Mutations in a minibinder against Omp10

The target is outer membrane lipoprotein Omp10 from Rhizobiaceae.

Target sequence: MKIKTSILLLATAAALSACQSSPGPRPLPTIASAPTVDGTWSDPNGLISTFSAGKFDTRTTDGSNAILASGTYVTQPNGVVEISLFSNLKKTTSRVNCRLAGTSQLNCTADSGTQFSLARRG

Starting binder sequence: DYINELRNKYPLFKGSEVSLKRIADLVFLLIVDKDGKETSLLFEADLEGDRMVGFKVLDVNSDTFDYFKKLEGDKEFIRLLRLMYEELKKPQ

Computed backbone of the complex, before any changes:
Amino acid sequence: MKIKTSILLLATAAALSACQSSPGPRPLPTIASAPTVDGTWSDPNGLISTFSAGKFDTRTTDGSNAILASGTYVTQPNGVVEISLFSNLKKTTSRVNCRLAGTSQLNCTADSGTQFSLARRG
Amino acid sequence: DYINELRNKYPLFKGSEVSLKRIADLVFLLIVDKDGKETSLLFEADLEGDRMVGFKVLDVNSDTFDYFKKLEGDKEFIRLLRLMYEELKKPQ
């Protein structure tokens, strides 16, 4: 009984002890289990969008890497990603709401009601 | 030539310099410049193989959205746009 209880505590501490006993530079697959919107995404038309540190942009893929749209995003507790998007062409700001579908698809609805999806590239 | 047809048939293009840029696989920028005043149309191409058969307005930089939106069904405009696309594809 004592040994099982100690093992369970030490199993928890052994998970911590794995930290203590094998600071094995475990190449943990460190982030595989926590999907976020952060990363690089493509649309079906070939544009590339990047989400990082609360900032968003969409760029051309013709080699110029020009910004077509930019802005900010916040992920709400319910999982909705709210994007404040500035169009460099129109010079106006609009809102887009997105939700992850699994780890590799982002489903979005613009203020206009237009729906679109992005696929993760990285 | 087709640029003169475009200028003669479509008022927005009258007296303009017109250019087309491909900025992503299916995304193009059509630029219409009248004496330094620029109208830009961002559009998605509808391709059958490597032939443009239609387009969809994505964005514009002016109050011409409804104008270009109506042109999505205009077969003569699509034909002229296709000719611009074919010229764009030619090697230097």

All structures and binding effects here are predicted, not measured, and may be mistaken.

1. The starting binder is the first template, and the mutation is I23E. I23, on strand 1, rests against target T60 and L68 and makes backbone hydrogen bonds with target T61 and D62. The I23E variant is predicted to bind far less strongly. It has no reliable bound pose, so the reason is an inference: a carboxylate is costly to strip of water and replaces a hydrocarbon contact poorly.

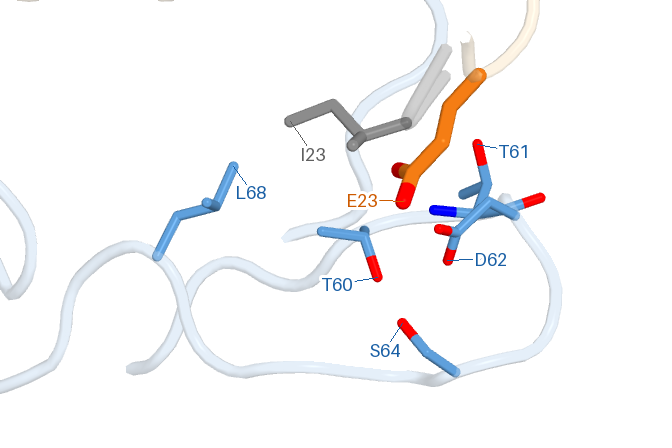
I23E overlaid on the template's pose near target T60, T61, D62 and L68, with the old side chain gray, the new one orange and target residues blue. In every panel, a dashed line is a polar contact in that particular model; the description keeps to bonds found in a majority of the models.

2. N61W changes a binder loop residue that lies against target L89. The variant behaves as a compromised binder in the prediction. Its placement is uncertain. Tryptophan can pack well against leucine, but this loop may lack room for it.

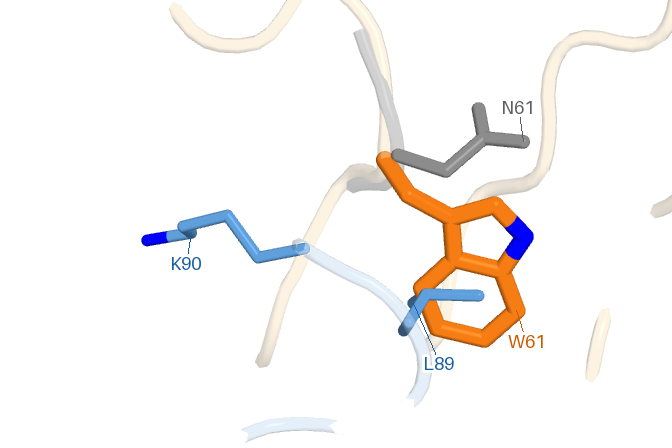
N61W overlaid on the template's pose, beside target L89 and K90.

3. I23Y and N61W together replace the binder's contacts with target T60 and L68 and with target L89, respectively. Under this pair, predicted affinity goes down sharply. No dependable pose emerges. The loss exceeds that of N61W alone, suggesting that tyrosine adds a penalty, at least in this combination.

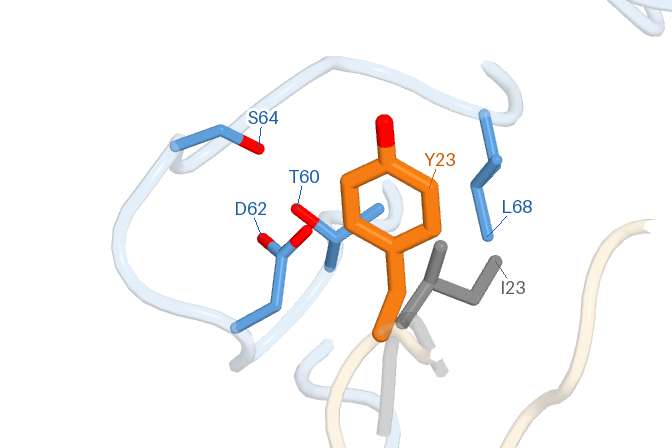
I23Y overlaid on the template's pose, near target T60, D62 and L68.

4. This step combines D25N and S40Y. Binder D25 makes a backbone hydrogen bond with target N45, while S40, on strand 3, only grazes target L89. The variant is expected to bind less strongly. With no trustworthy pose, the lost charge and the added ring cannot be separated as causes.

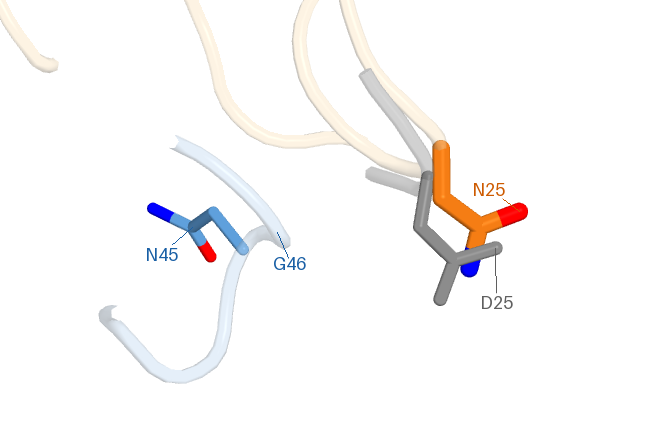
D25N with target N45 and G46.

5. A24Y and V27K alter two binder residues that meet target L47. The alanine also touches target G46, and the valine target N45. The variant is predicted to be a poorer binder. Its pose is unresolved. Either bulk or charge could disturb a patch served by small nonpolar side chains.

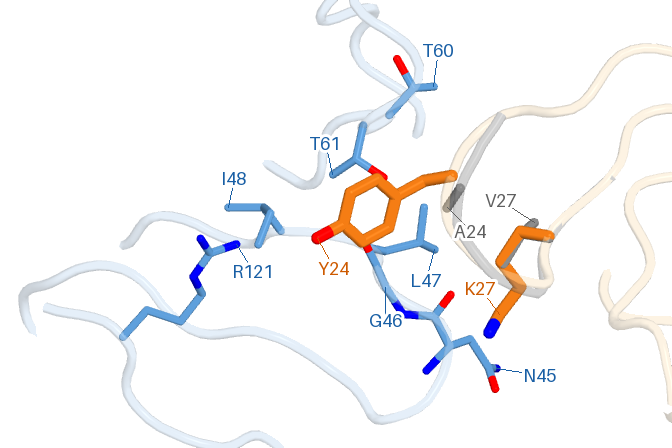
A24Y and V27K overlaid on the template's pose, around target N45, G46 and L47.

6. L26K comes with N61V. Binder L26 leans on target N45 and hydrogen-bonds to it through the backbone, while binder N61 touches target L89. Under these mutations, computed affinity goes down. The model cannot place the binder reliably, and neither mutation can be singled out.

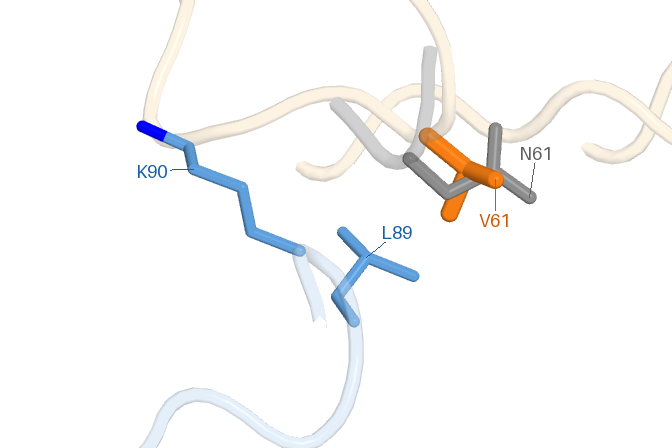
N61V overlaid on the template's pose, beside target L89 and K90.

7. L29F puts a ring on strand 2, where the leucine just brushes target L89. Binding is predicted to be weaker. No clear pose explains why, though phenylalanine might crowd the interface or the binder's own neighbouring side chains.

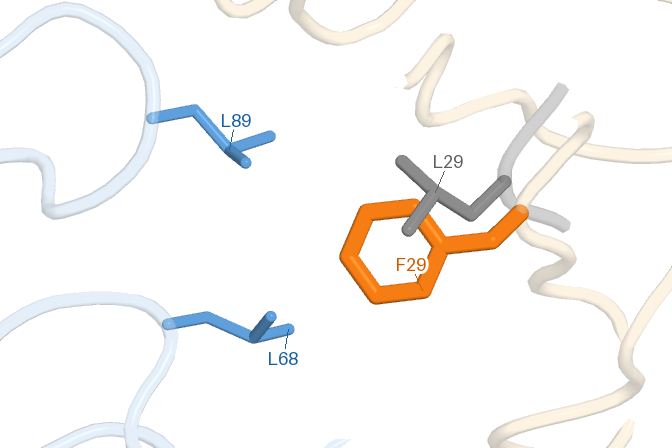
L29F with target L68 and L89.

8. I23H places an imidazole where isoleucine meets target T60 and L68. The variant is modelled as a compromised binder. Its position on the target is uncertain. Together with glutamate and tyrosine, histidine suggests that this site prefers aliphatic side chains to polar or aromatic ones.

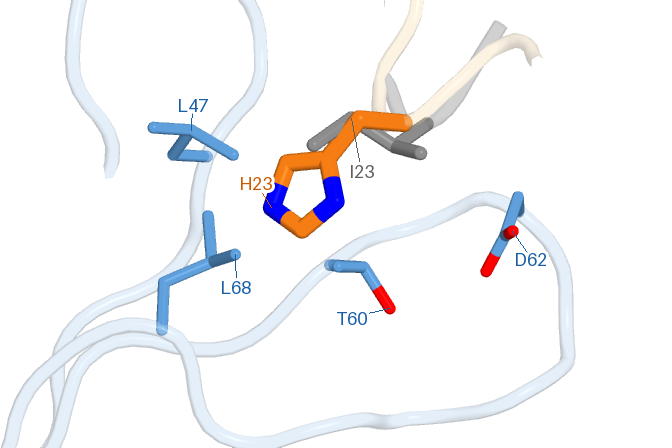
I23H overlaid on the template's pose, near target L47, T60, D62 and L68.

9. F65E changes a helix 2 residue that has no consistent contact with the target. Under F65E, predicted affinity goes up. The glutamate forms a salt bridge with target K90, which likely explains the gain by giving that positive charge a partner. This variant becomes the template.

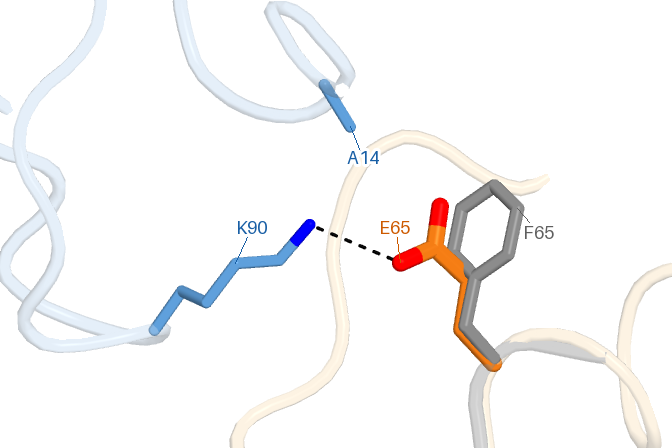
F65E near target K90, with the previous binder overlaid on the new pose.

10. I23L moves the branch point of the side chain lying against target T60 and L68. The I23L variant is predicted to bind far more strongly. Leucine keeps the packing against target T60 and the backbone bonds to T61 and D62, but drops the L68 contact, so the contacts alone do not explain the gain. Its shape may let the paired backbones settle more comfortably. I23L joins the template.

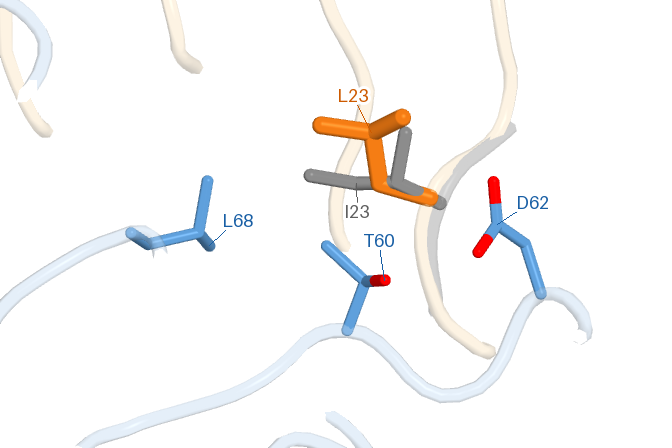
I23L with target T60, D62 and L68.

11. S40K and V60M lengthen side chains on strands 3 and 4. Both old residues skim target L89, and the valine also skims target K90. The variant behaves as an improved binder in the prediction. Binder K40 and L42 now pack against target L89, and binder M60 makes a backbone hydrogen bond with target K90. Lysine's hydrocarbon stem may help cover the leucine, and methionine may let strand 4 shift, but their contributions are not separated. Both enter the template.

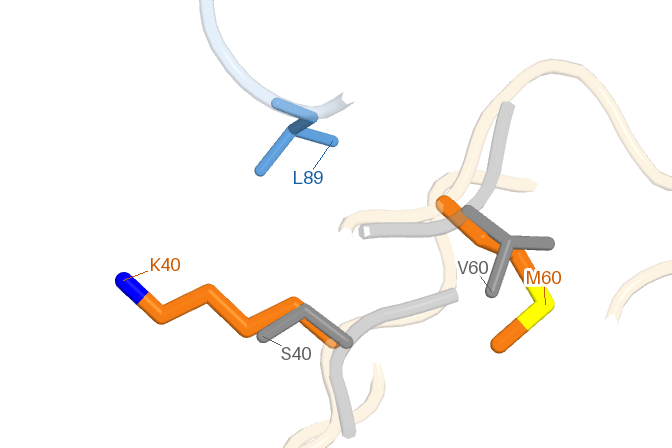
V60M and S40K around target L89.

12. D25R reverses the charge of the loop residue whose backbone bonds to target N45. Under D25R, computed affinity holds about steady. Arginine keeps that bond and adds one to the backbone of target P44, with no evident benefit. The position seems to work mainly through its backbone, and the template keeps D25.

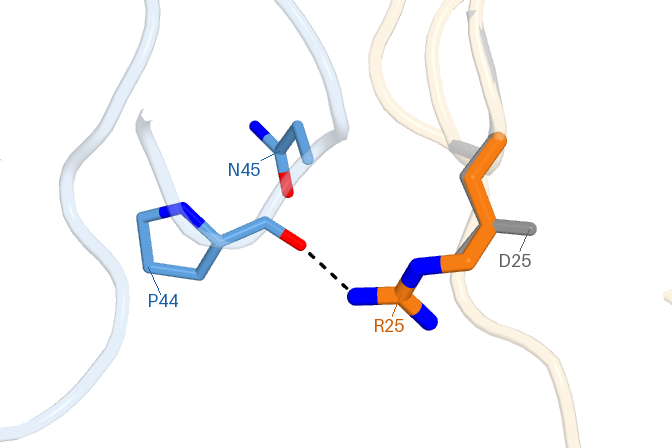
D25R near target P44 and N45, with the previous binder overlaid on the new pose.

13. L42F is paired with the reversion M60V. Binder L42 sits against target L68 and L89, and M60 supplies the backbone bond to target K90. The variant is expected to bind far less strongly. No credible pose is found. The ring may overfill the space by the target leucines, the reversion may cost the backbone bond, or both.

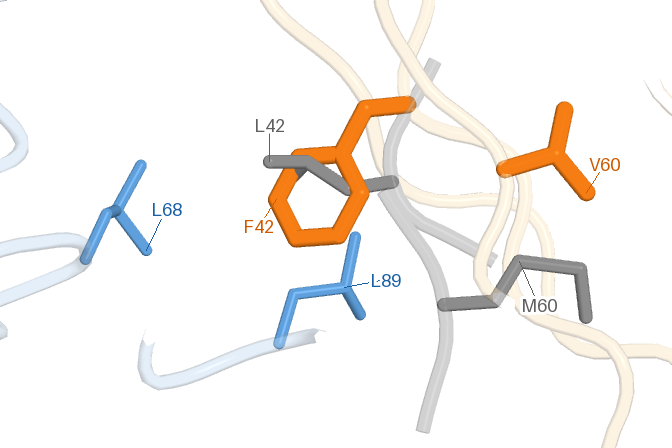
L42F and M60V with target L68 and L89.

14. D59V removes a carboxylate from strand 4. In the template, D59 hydrogen-bonds to target S87, contacts target L89 and K90, and forms a salt bridge with that lysine. The variant is predicted to be a severely compromised binder. Valine keeps the packing but loses both polar interactions, and binder M60 loses its backbone bond to target K90. The aspartate therefore seems to hold this stretch of strand in place.

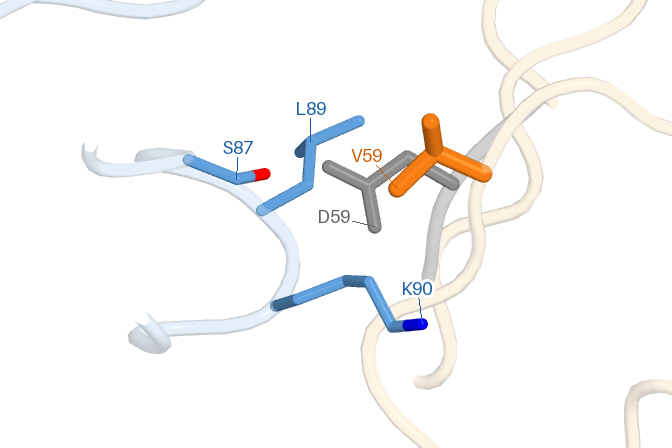
D59V with target S87, L89 and K90.

15. D59Y replaces the same aspartate, the partner of target S87, L89 and K90, with a ring bearing a hydroxyl. Under D59Y, expected affinity goes down steeply. The pose is unreliable. Tyrosine can hydrogen-bond, but like valine it lacks the compact negative group that this site appears to need.

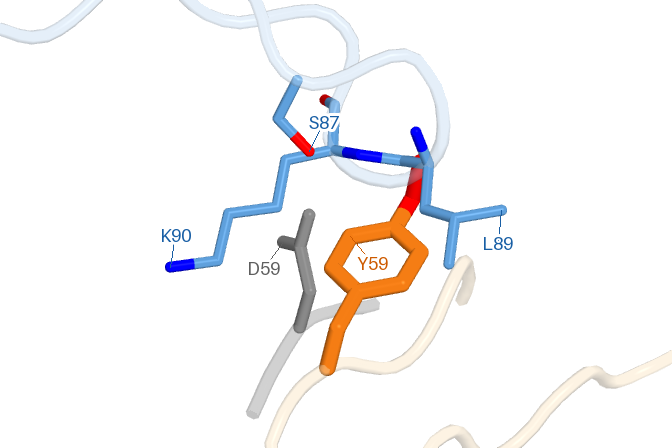
D59Y with target S87, L89 and K90.

16. L42V shortens the strand 3 side chain that reaches target L68 and L89. This variant is predicted to bind less strongly. Valine still meets target L89 but no longer L68. Binder D59 loses its salt bridge with target K90, while binder K21 gains one with target D62, which apparently does not make up for the losses. The template keeps L42.

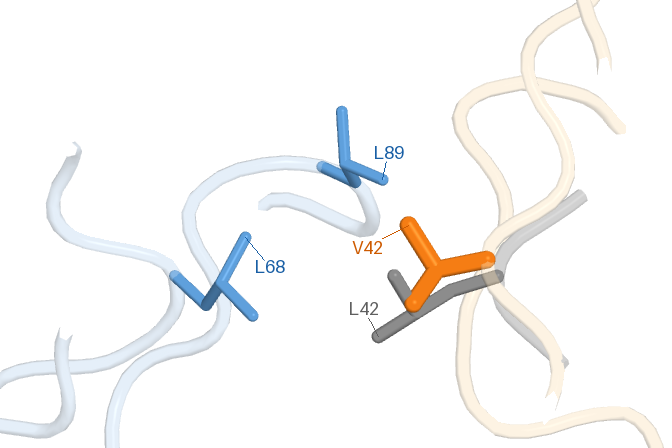
L42V with target L68 and L89.

The best design of the series carries I23L, S40K, V60M and F65E. It has a confidently modelled interface and is predicted to bind far more strongly than the starting binder.

Final binder sequence: DYINELRNKYPLFKGSEVSLKRLADLVFLLIVDKDGKETKLLFEADLEGDRMVGFKVLDMNSDTEDYFKKLEGDKEFIRLLRLMYEELKKPQ

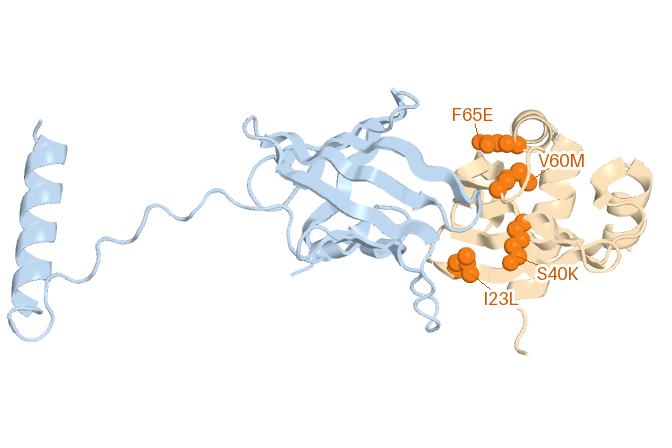
The final complex, with the target pale blue, the binder pale orange and the side chains that differ from the start as orange spheres.

The predictions favor leucine at binder position 23, packed against target T60 while its backbone pairs with target T61 and D62. Nearby, the best design retains A24 and V27 against target L47, and engages target N45 through binder E44 and the backbone of positions 25 and 26. Position 25 accepts either aspartate or arginine.

Around target L89 and K90, the predictions favor aliphatic packing flanked by negative charge. That means binder L42 spanning target L68 and L89, binder D59 linking target S87 and K90, and binder E65 also pairing with that lysine. Binder K40 and M60 are favored as a pair.

The predictions argue against polar or aromatic side chains at binder position 23, losing the carboxylate at 59, shortening 42, and placing large rings at 29 or 61. Rings at 24, 40 and 42 and lysines at 26 and 27 also look unfavorable, but that evidence comes only from double mutants.